# Exploring a minibinder for a CxxH/CxxC protein

The target is a CxxH/CxxC protein of the BA_5709 family, from Bacillaceae.

Target sequence: MKYLIDHKQKLIHKTAYAGDACRFNETPLEEREVSHSKDDIDTLIKTKGYMVCENCYHSNSFIVK

Starting binder sequence: SRIRRLISDLNTIRSMFIKSSEKSALIKIFKIMIRVLKKYLSLNYKFLSNSLSMFRRSLREISSPNISKSQIAILKKEAIAITEDLIEELQKQL

Predicted starting complex, target first:
């Protein structure tokens, strides 16, 4: 799984679902990056106040678990 | 099937992104990806339209005369990540 880190909004987006609805298109290049590391993502959430993007994760709610 | 054809096209584009590091080459690959995604929008997957929006932004950013070598590398890495996740999502549909 690849993650898009949005340093402007302090959000973690899902790579294939990020777009206009989650305003990731407004985050400038110098304030975003890709991560392949769940551990790094968990650290950002636990220690830096980052959150998962509701729009990206709401889009996944069409998949019943 | 159309999904398998799209996966094949995306794998080709993924390889093109991986092999290319030059600004002009990457611009061409972004344009190819945009054309491919537009062709398959009729499949009605939100992840396709979302990714199309992302690649359109990336094309604008890489086309900037002020873009740095490090920014180009970031856009390349991002493009590969999006492409790989698109392939993964499409494979779930088979």
């Amino acid at each position: 799984m690849k993650y898009l880190i949005d340093h402007k909004q302090k959000l973690i987006h899902k790579t294939a679902y990020a777009g206009d609805a989650c305003r990731f298109n407004e985050t400038p290049l110098e304030e975003r990056e890709v991560s392949h590391s769940k551990d790094d993502i968990d650290t950002l959430i636990k220690t830096k106040g980052y959150m998962v993007c509701e729009n990206c994760y709401h889009s996944n709610s069409f998949i019943v678990k | 099937s159309r999904i398998r054809r799209l996966i094949s096209d995306l794998n080709t584009i993924r390889s093109m992104f991986i092999k290319s590091s030059e600004k002009s080459a990457l611009i061409k690959i972004f344009k190819i990806m945009i054309r491919v995604l537009k062709k398959y929008l009729s499949l009605n997957y939100k992840f396709l339209s979302n990714s199309l929006s992302m690649f359109r932004r990336s094309l604008r950013e890489i086309s900037s005369p002020n873009i740095s070598k490090s920014q180009i590398a970031i856009l390349k890495k991002e493009a590969i990540a999006i492409t790989e996740d698109l392939i993964e999502e499409l494979q779930k549909q088979l």

All structures and binding effects here are computed, not measured.

## Helix 3 near target R32

Round 1. Binder R57, in helix 3, hydrogen-bonds to the backbone of target F24, N25 and T27, but lies near the target's positive R32. Should R57→N be adopted?

Prediction: Yes; it seems to boost binding greatly and is carried forward. N57 hydrogen-bonds to target D20 and N25, and binder S51 gains a hydrogen bond to target A16's backbone. A short, neutral side chain probably suits this polar patch while relieving repulsion from R32.

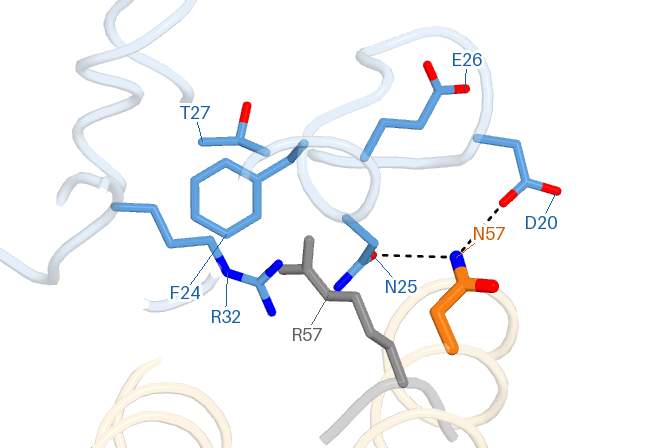
R57→N near target D20, N25 and R32, with the old side chain gray, the new one orange and target residues blue. Each close-up shows one of several predicted models, with close polar atoms joined by dashes; a bond that most other predictions lack is treated as absent in the text.

## The margins and target T15

Round 2. Binder F55 (helix 3) and Q91 (helix 4) have no steady target contacts, while Q93 grazes target I63. Do F55→M, Q91→E and Q93→M together reduce binding?

Prediction: No, they increase it, and all are kept. M93 brushes target S61 and binder Y45 settles against target K65, but no single mutation can be credited.

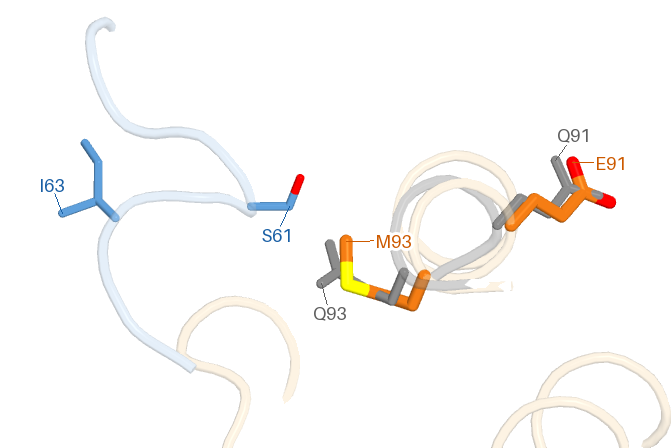
Q93→M and Q91→E with target S61 and I63.

Round 3. Binder T12 (helix 1) lacks target contacts, loop residue Y45 rests on target K65, and I82 (helix 4) on target T15. True or false: T12→K, Y45→F and I82→L would cost binding?

Prediction: True, much binding is lost. F45 shifts to target F62 and L82 stays on T15, while binder N57 loses its bond to target D20. The cause is not isolated.

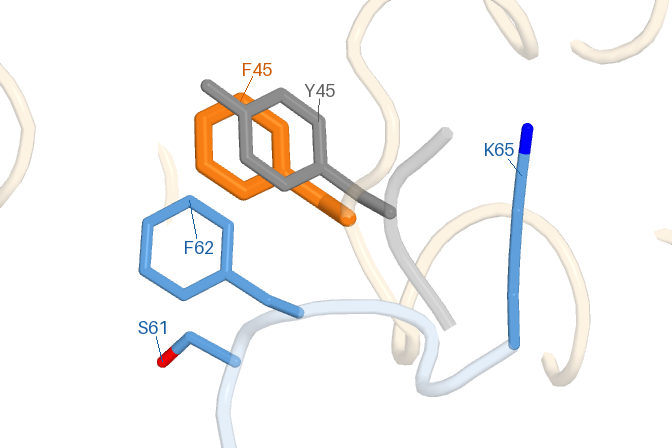
Y45→F with target S61, F62 and K65.

Round 4. Binder R5 and I13, in helix 1, make no steady target contact; I82 meets target T15. How should R5→K, I13→V and I82→L compare with the best design so far?

Prediction: Binding is likely impaired. L82 still touches T15, but binder D85 stops packing there. Both setbacks with leucine suggest, without proving, that isoleucine's shape fits better.

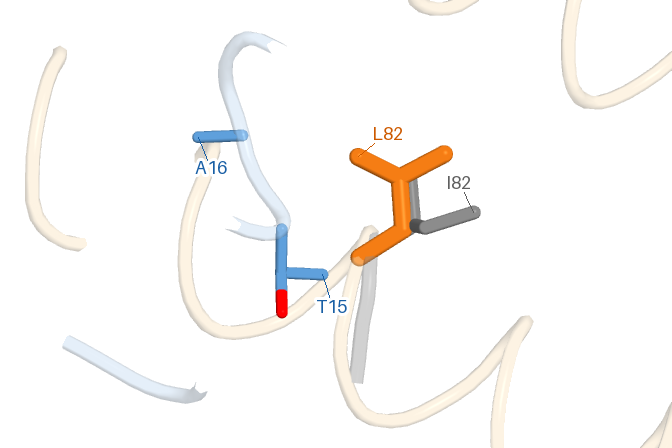
I82→L with target T15 and A16.

## The target's F24 patch and the binder's outskirts

Round 5. Binder M54, in helix 3, nestles against target A18, G19 and F24. Should M54→F be adopted?

Prediction: No; it seems to undermine binding severely. F54 reaches target L4 but leaves G19, and binder E78 loses contact with target F24. The rigid ring probably crowds a site that flexible methionine fits.

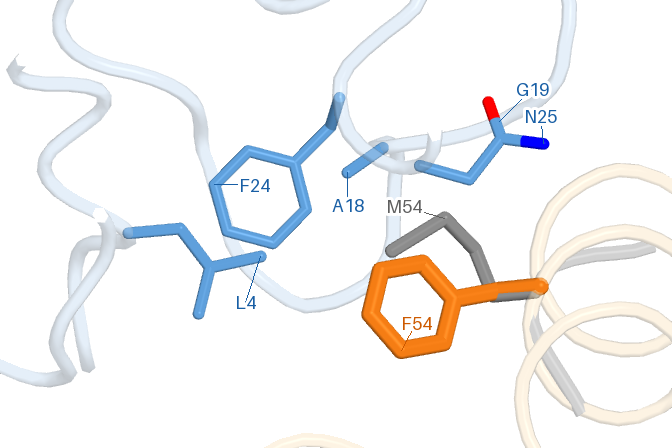
M54→F among target L4, A18, G19 and F24.

Round 6. Binder M33, in helix 2, has no lasting target contact. Does M33→I reduce binding?

Prediction: Yes, it reduces it. I33 is also clear of the target, and binder Y45 leaves target K65. The contacts offer no convincing explanation.

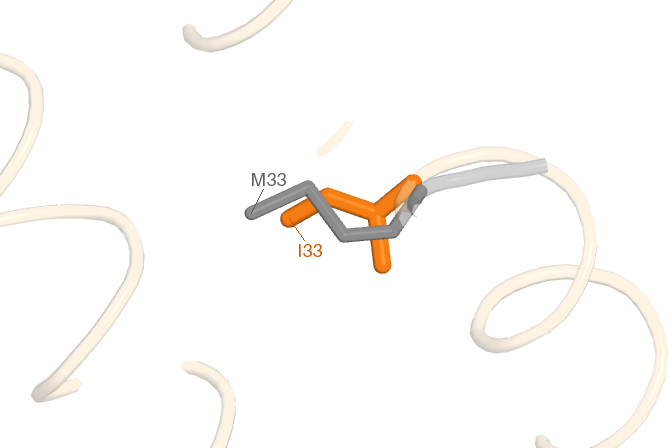
M33→I, with no target residue close enough to draw.

Round 7. Binder L43, in helix 2, only skims target K65. True or false: L43→R would cost binding?

Prediction: False; binding is about the same, and L43 stays. R43 makes no steady contact and binder Y45 again leaves target K65, suggesting that this edge contributes little.

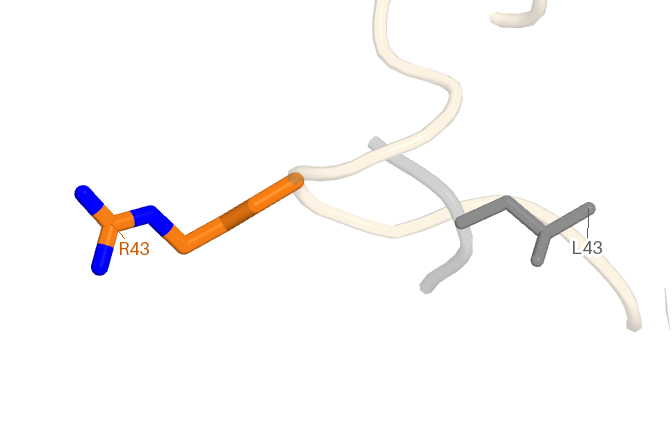
L43→R, with the old binder laid onto the new pose and no target residue close enough to draw.

Round 8. Binder E88, in helix 4, lightly touches target M1. What is expected of E88→Y?

Prediction: Binding is likely comparable, and the mutation is not kept. Y88 also just grazes M1, so its ring apparently finds little to grip.

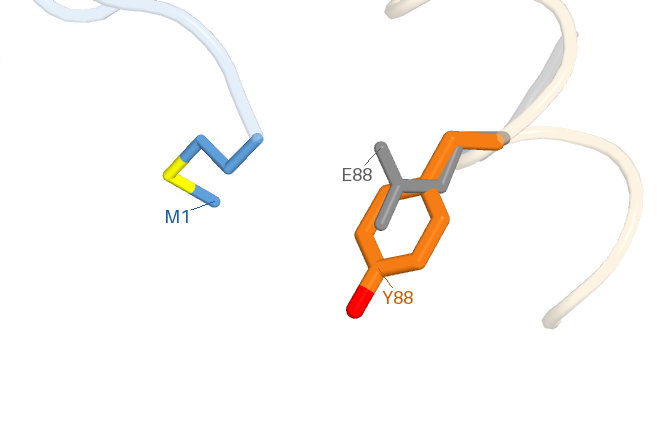
E88→Y beside target M1.

Round 9. Binder D9 and T12 (helix 1) and terminal L94 all lack steady target contacts. Should D9→L, T12→K and L94→Q be adopted?

Prediction: No; they seem to weaken binding. The replacements do not engage the target either, so contacts leave this unexplained.

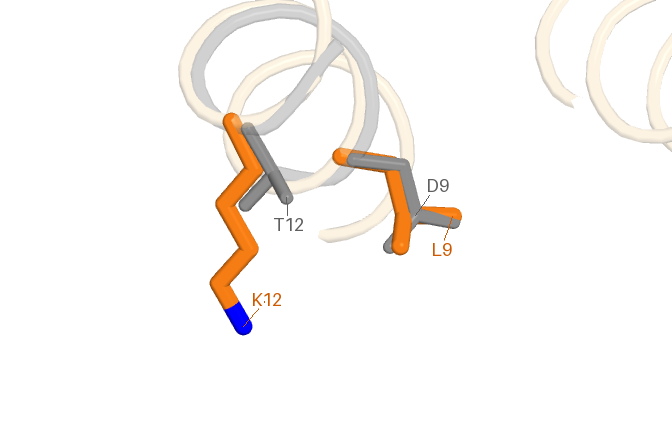
D9→L and T12→K, with no target residue close enough to draw.

## Around target R32, K65 and F24

Round 10. Binder E78, in helix 4, lies against target F24 and forms a salt bridge with target R32. Does E78→Q reduce binding?

Prediction: Yes, it reduces it. Q78 only brushes its surroundings, and binder N57 loses its bond to target D20. Glutamine is similar in size but neutral, so the negative charge probably matters.

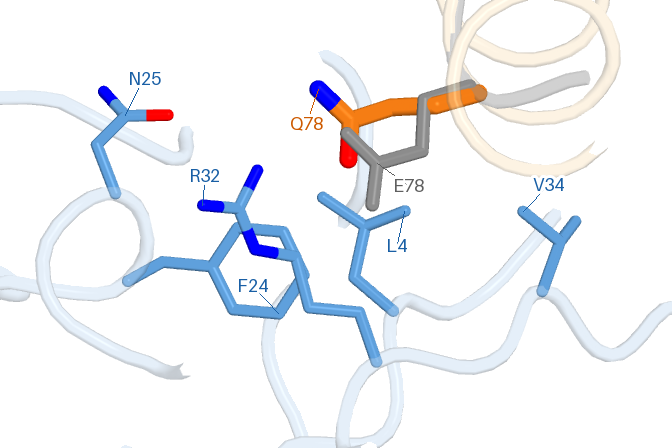
E78→Q with target F24, R32 and V34.

Round 11. Binder R5 (helix 1) and L52 (helix 3) have no steady target contacts, and Y45 leans on target K65. True or false: R5→K, Y45→F and L52→A would cost binding?

Prediction: False; the design gains binding and becomes the best design so far. F45 keeps the K65 contact, while K5 and A52 make none. The contacts do not explain the gain, but R5→K and Y45→F are evidently tolerable in this combination.

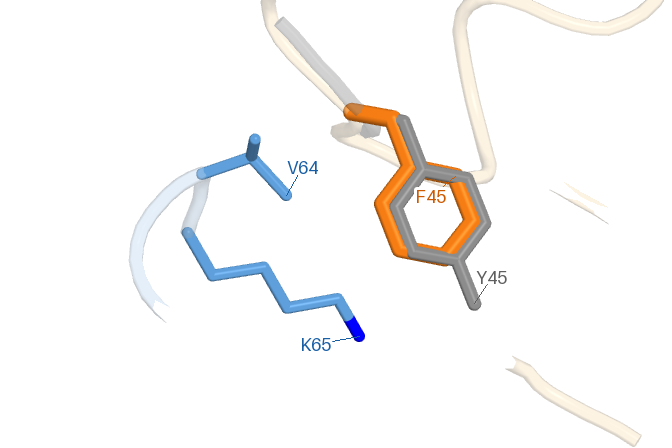
Y45→F with target V64 and K65.

Round 12. Binder E78 still touches target F24 and pairs with target R32. What is expected of E78→R?

Prediction: Binding is likely much impaired, and no reliable bound structure emerges. Placing a positive charge opposite R32 plausibly turns attraction into repulsion, consistent with the milder loss for glutamine.

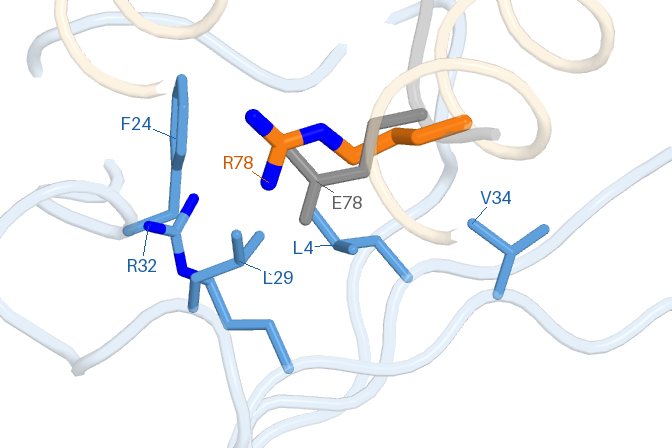
E78→R with target F24, L29 and R32.

Round 13. In the updated binder, M54 still sits against target A18, G19 and F24. Should M54→F be adopted here?

Prediction: No; it again seems to undermine binding severely. F54 trades target G19 for L4, and binder N50 and E78 lose their packing on target A18 and F24, respectively. The repeat supports crowding as the cause.

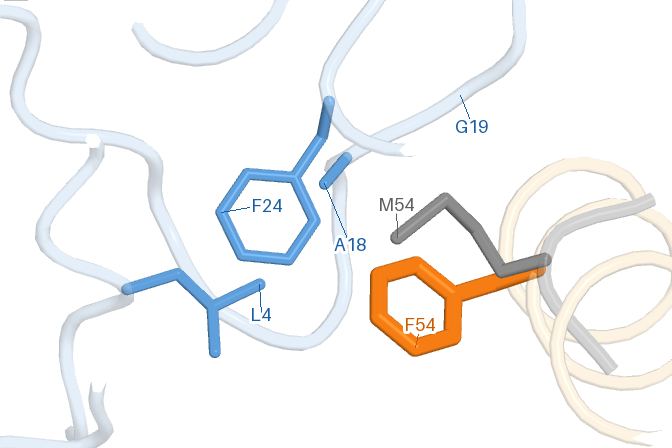
M54→F with target L4, A18, G19 and F24.

## Across the binding face

Round 14. Binder L43 grazes target K65, R60 (helix 3) grazes target N25, and I82 rests on target T15. Do L43→I, R60→L and I82→F reduce binding?

Prediction: Yes, sharply. I43 and L60 make no steady contact. F82 extends to target A16, while binder N50 loses its hold on target Y17, A18 and G19. The bulky ring may displace that segment, though it was not tried alone.

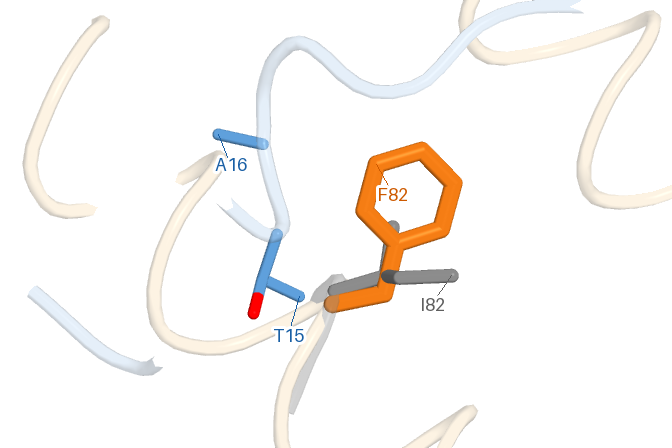
I82→F with target T15 and A16.

Round 15. Binder S53 (helix 3) brushes target D20, E78 pairs with target R32, and M93 rests on target S61. True or false: S53→K, E78→R and M93→N would cost binding?

Prediction: True, much binding is lost, and the complex cannot be modelled with confidence. E78→R did this alone, so the other mutations cannot be judged.

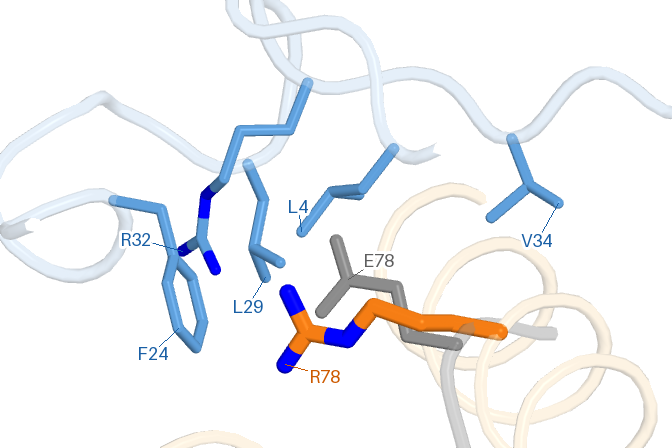
E78→R with target F24, R32 and V34.

Round 16. Binder E61 (helix 3) forms a salt bridge with target R32; in helix 4, K77 skims target V34 and E88 skims target M1. What is expected of E61→Y, K77→W and E88→W?

Prediction: Binding is likely impaired. Y61 lies against target L29, W88 against M1, and W77 hardly reaches V34. The added aromatic packing may not repay the lost salt bridge and weakened contacts of binder N50 and N57.

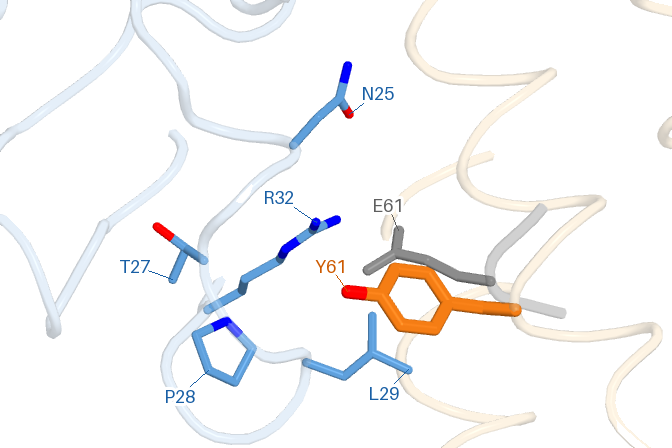
E61→Y with target N25, L29 and R32.

Round 17. Binder M54 occupies the target's F24 patch. In helix 4, D85 forms a salt bridge with target K2 and touches M1, T15 and A16, while E89 hydrogen-bonds to target Y17. Should M54→R, D85→E and E89→Q be adopted?

Prediction: No; they seem to undermine binding severely, leaving no trustworthy pose. Charge in a nonpolar patch and a longer acid in a snug site are both plausible, unseparated causes.

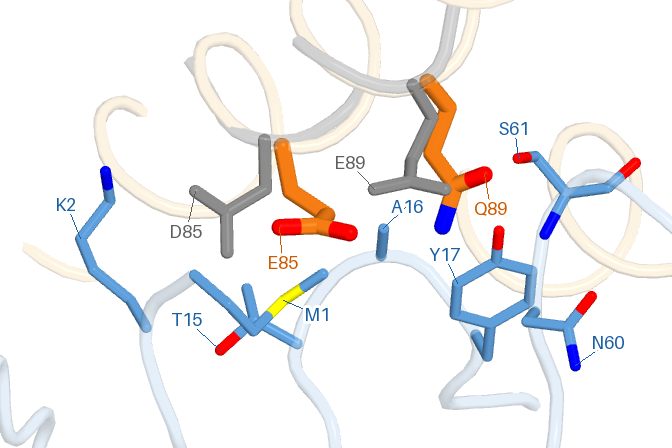
D85→E and E89→Q near target K2, T15 and Y17, with the variant laid onto the earlier design's pose.

Round 18. Binder F47 (helix 3) rests on target Y17. In helix 4, A81 touches target K2 and V34, and E84 forms a salt bridge with K2. Do F47→L, A81→R and E84→I reduce binding?

Prediction: Yes, greatly. L47 touches target A16 and Y17, but I84 loses the salt bridge and R81 brings positive charge beside K2. A less welcoming environment for that lysine probably contributes.

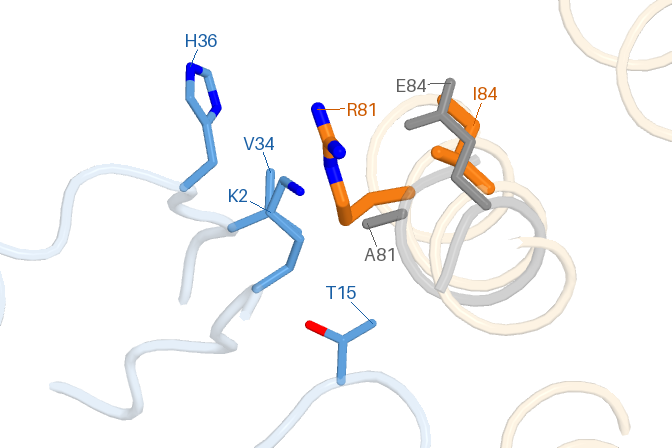
A81→R and E84→I with target K2 and V34.

Round 19. Binder F45 meets target K65, F47 meets target Y17, and S53 brushes target D20. True or false: F45→D, F47→L and S53→K would cost binding?

Prediction: True, much binding is lost. D45 leaves K65, L47 touches target A16, Y17 and I63, and K53 lies against D20 without a salt bridge. Losing the aromatic rings may matter, but no mutation is isolated.

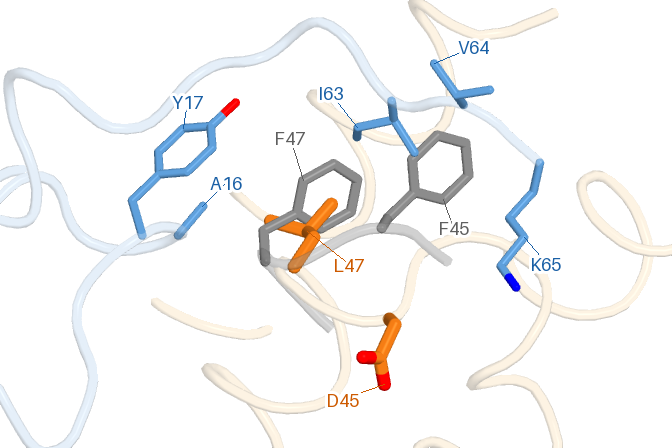
F47→L and F45→D with target Y17, I63 and K65.

## What this target wants

The best design overall comes from round 11 and carries R5→K, Y45→F, L52→A, F55→M, R57→N, Q91→E and Q93→M. It has a confidently modelled interface and is predicted to bind far better than the start.

Final binder sequence: SRIRKLISDLNTIRSMFIKSSEKSALIKIFKIMIRVLKKYLSLNFKFLSNSASMMRNSLREISSPNISKSQIAILKKEAIAITEDLIEELEKML

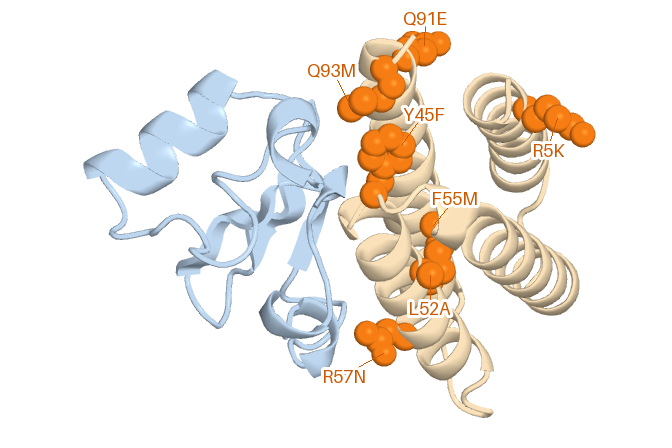
The final complex, with the target pale blue, the binder pale orange and side chains that differ from the start as orange spheres.

The predictions favor a binding face built from helices 3 and 4. Single mutations give the clearest guidance: a short, neutral asparagine at binder position 57 for target D20 and N25, a flexible methionine at 54 for target A18, G19 and F24, and a negative glutamate at 78 for target R32.

Combined mutations more tentatively favor keeping binder E61 opposite target R32, small A81 and acidic E84 and D85 around target K2, I82 on target T15, and F47 and E89 at target Y17. In the final model, binder N50 and S51 also hydrogen-bond to the target backbone, and I74 and L75 cover target L29.

The predictions argue against positive charges facing target R32 or K2, and against phenylalanine at binder position 54 and possibly 82. Binder positions 43 and 88 appear tolerant, but even residues away from the interface can shift predicted binding.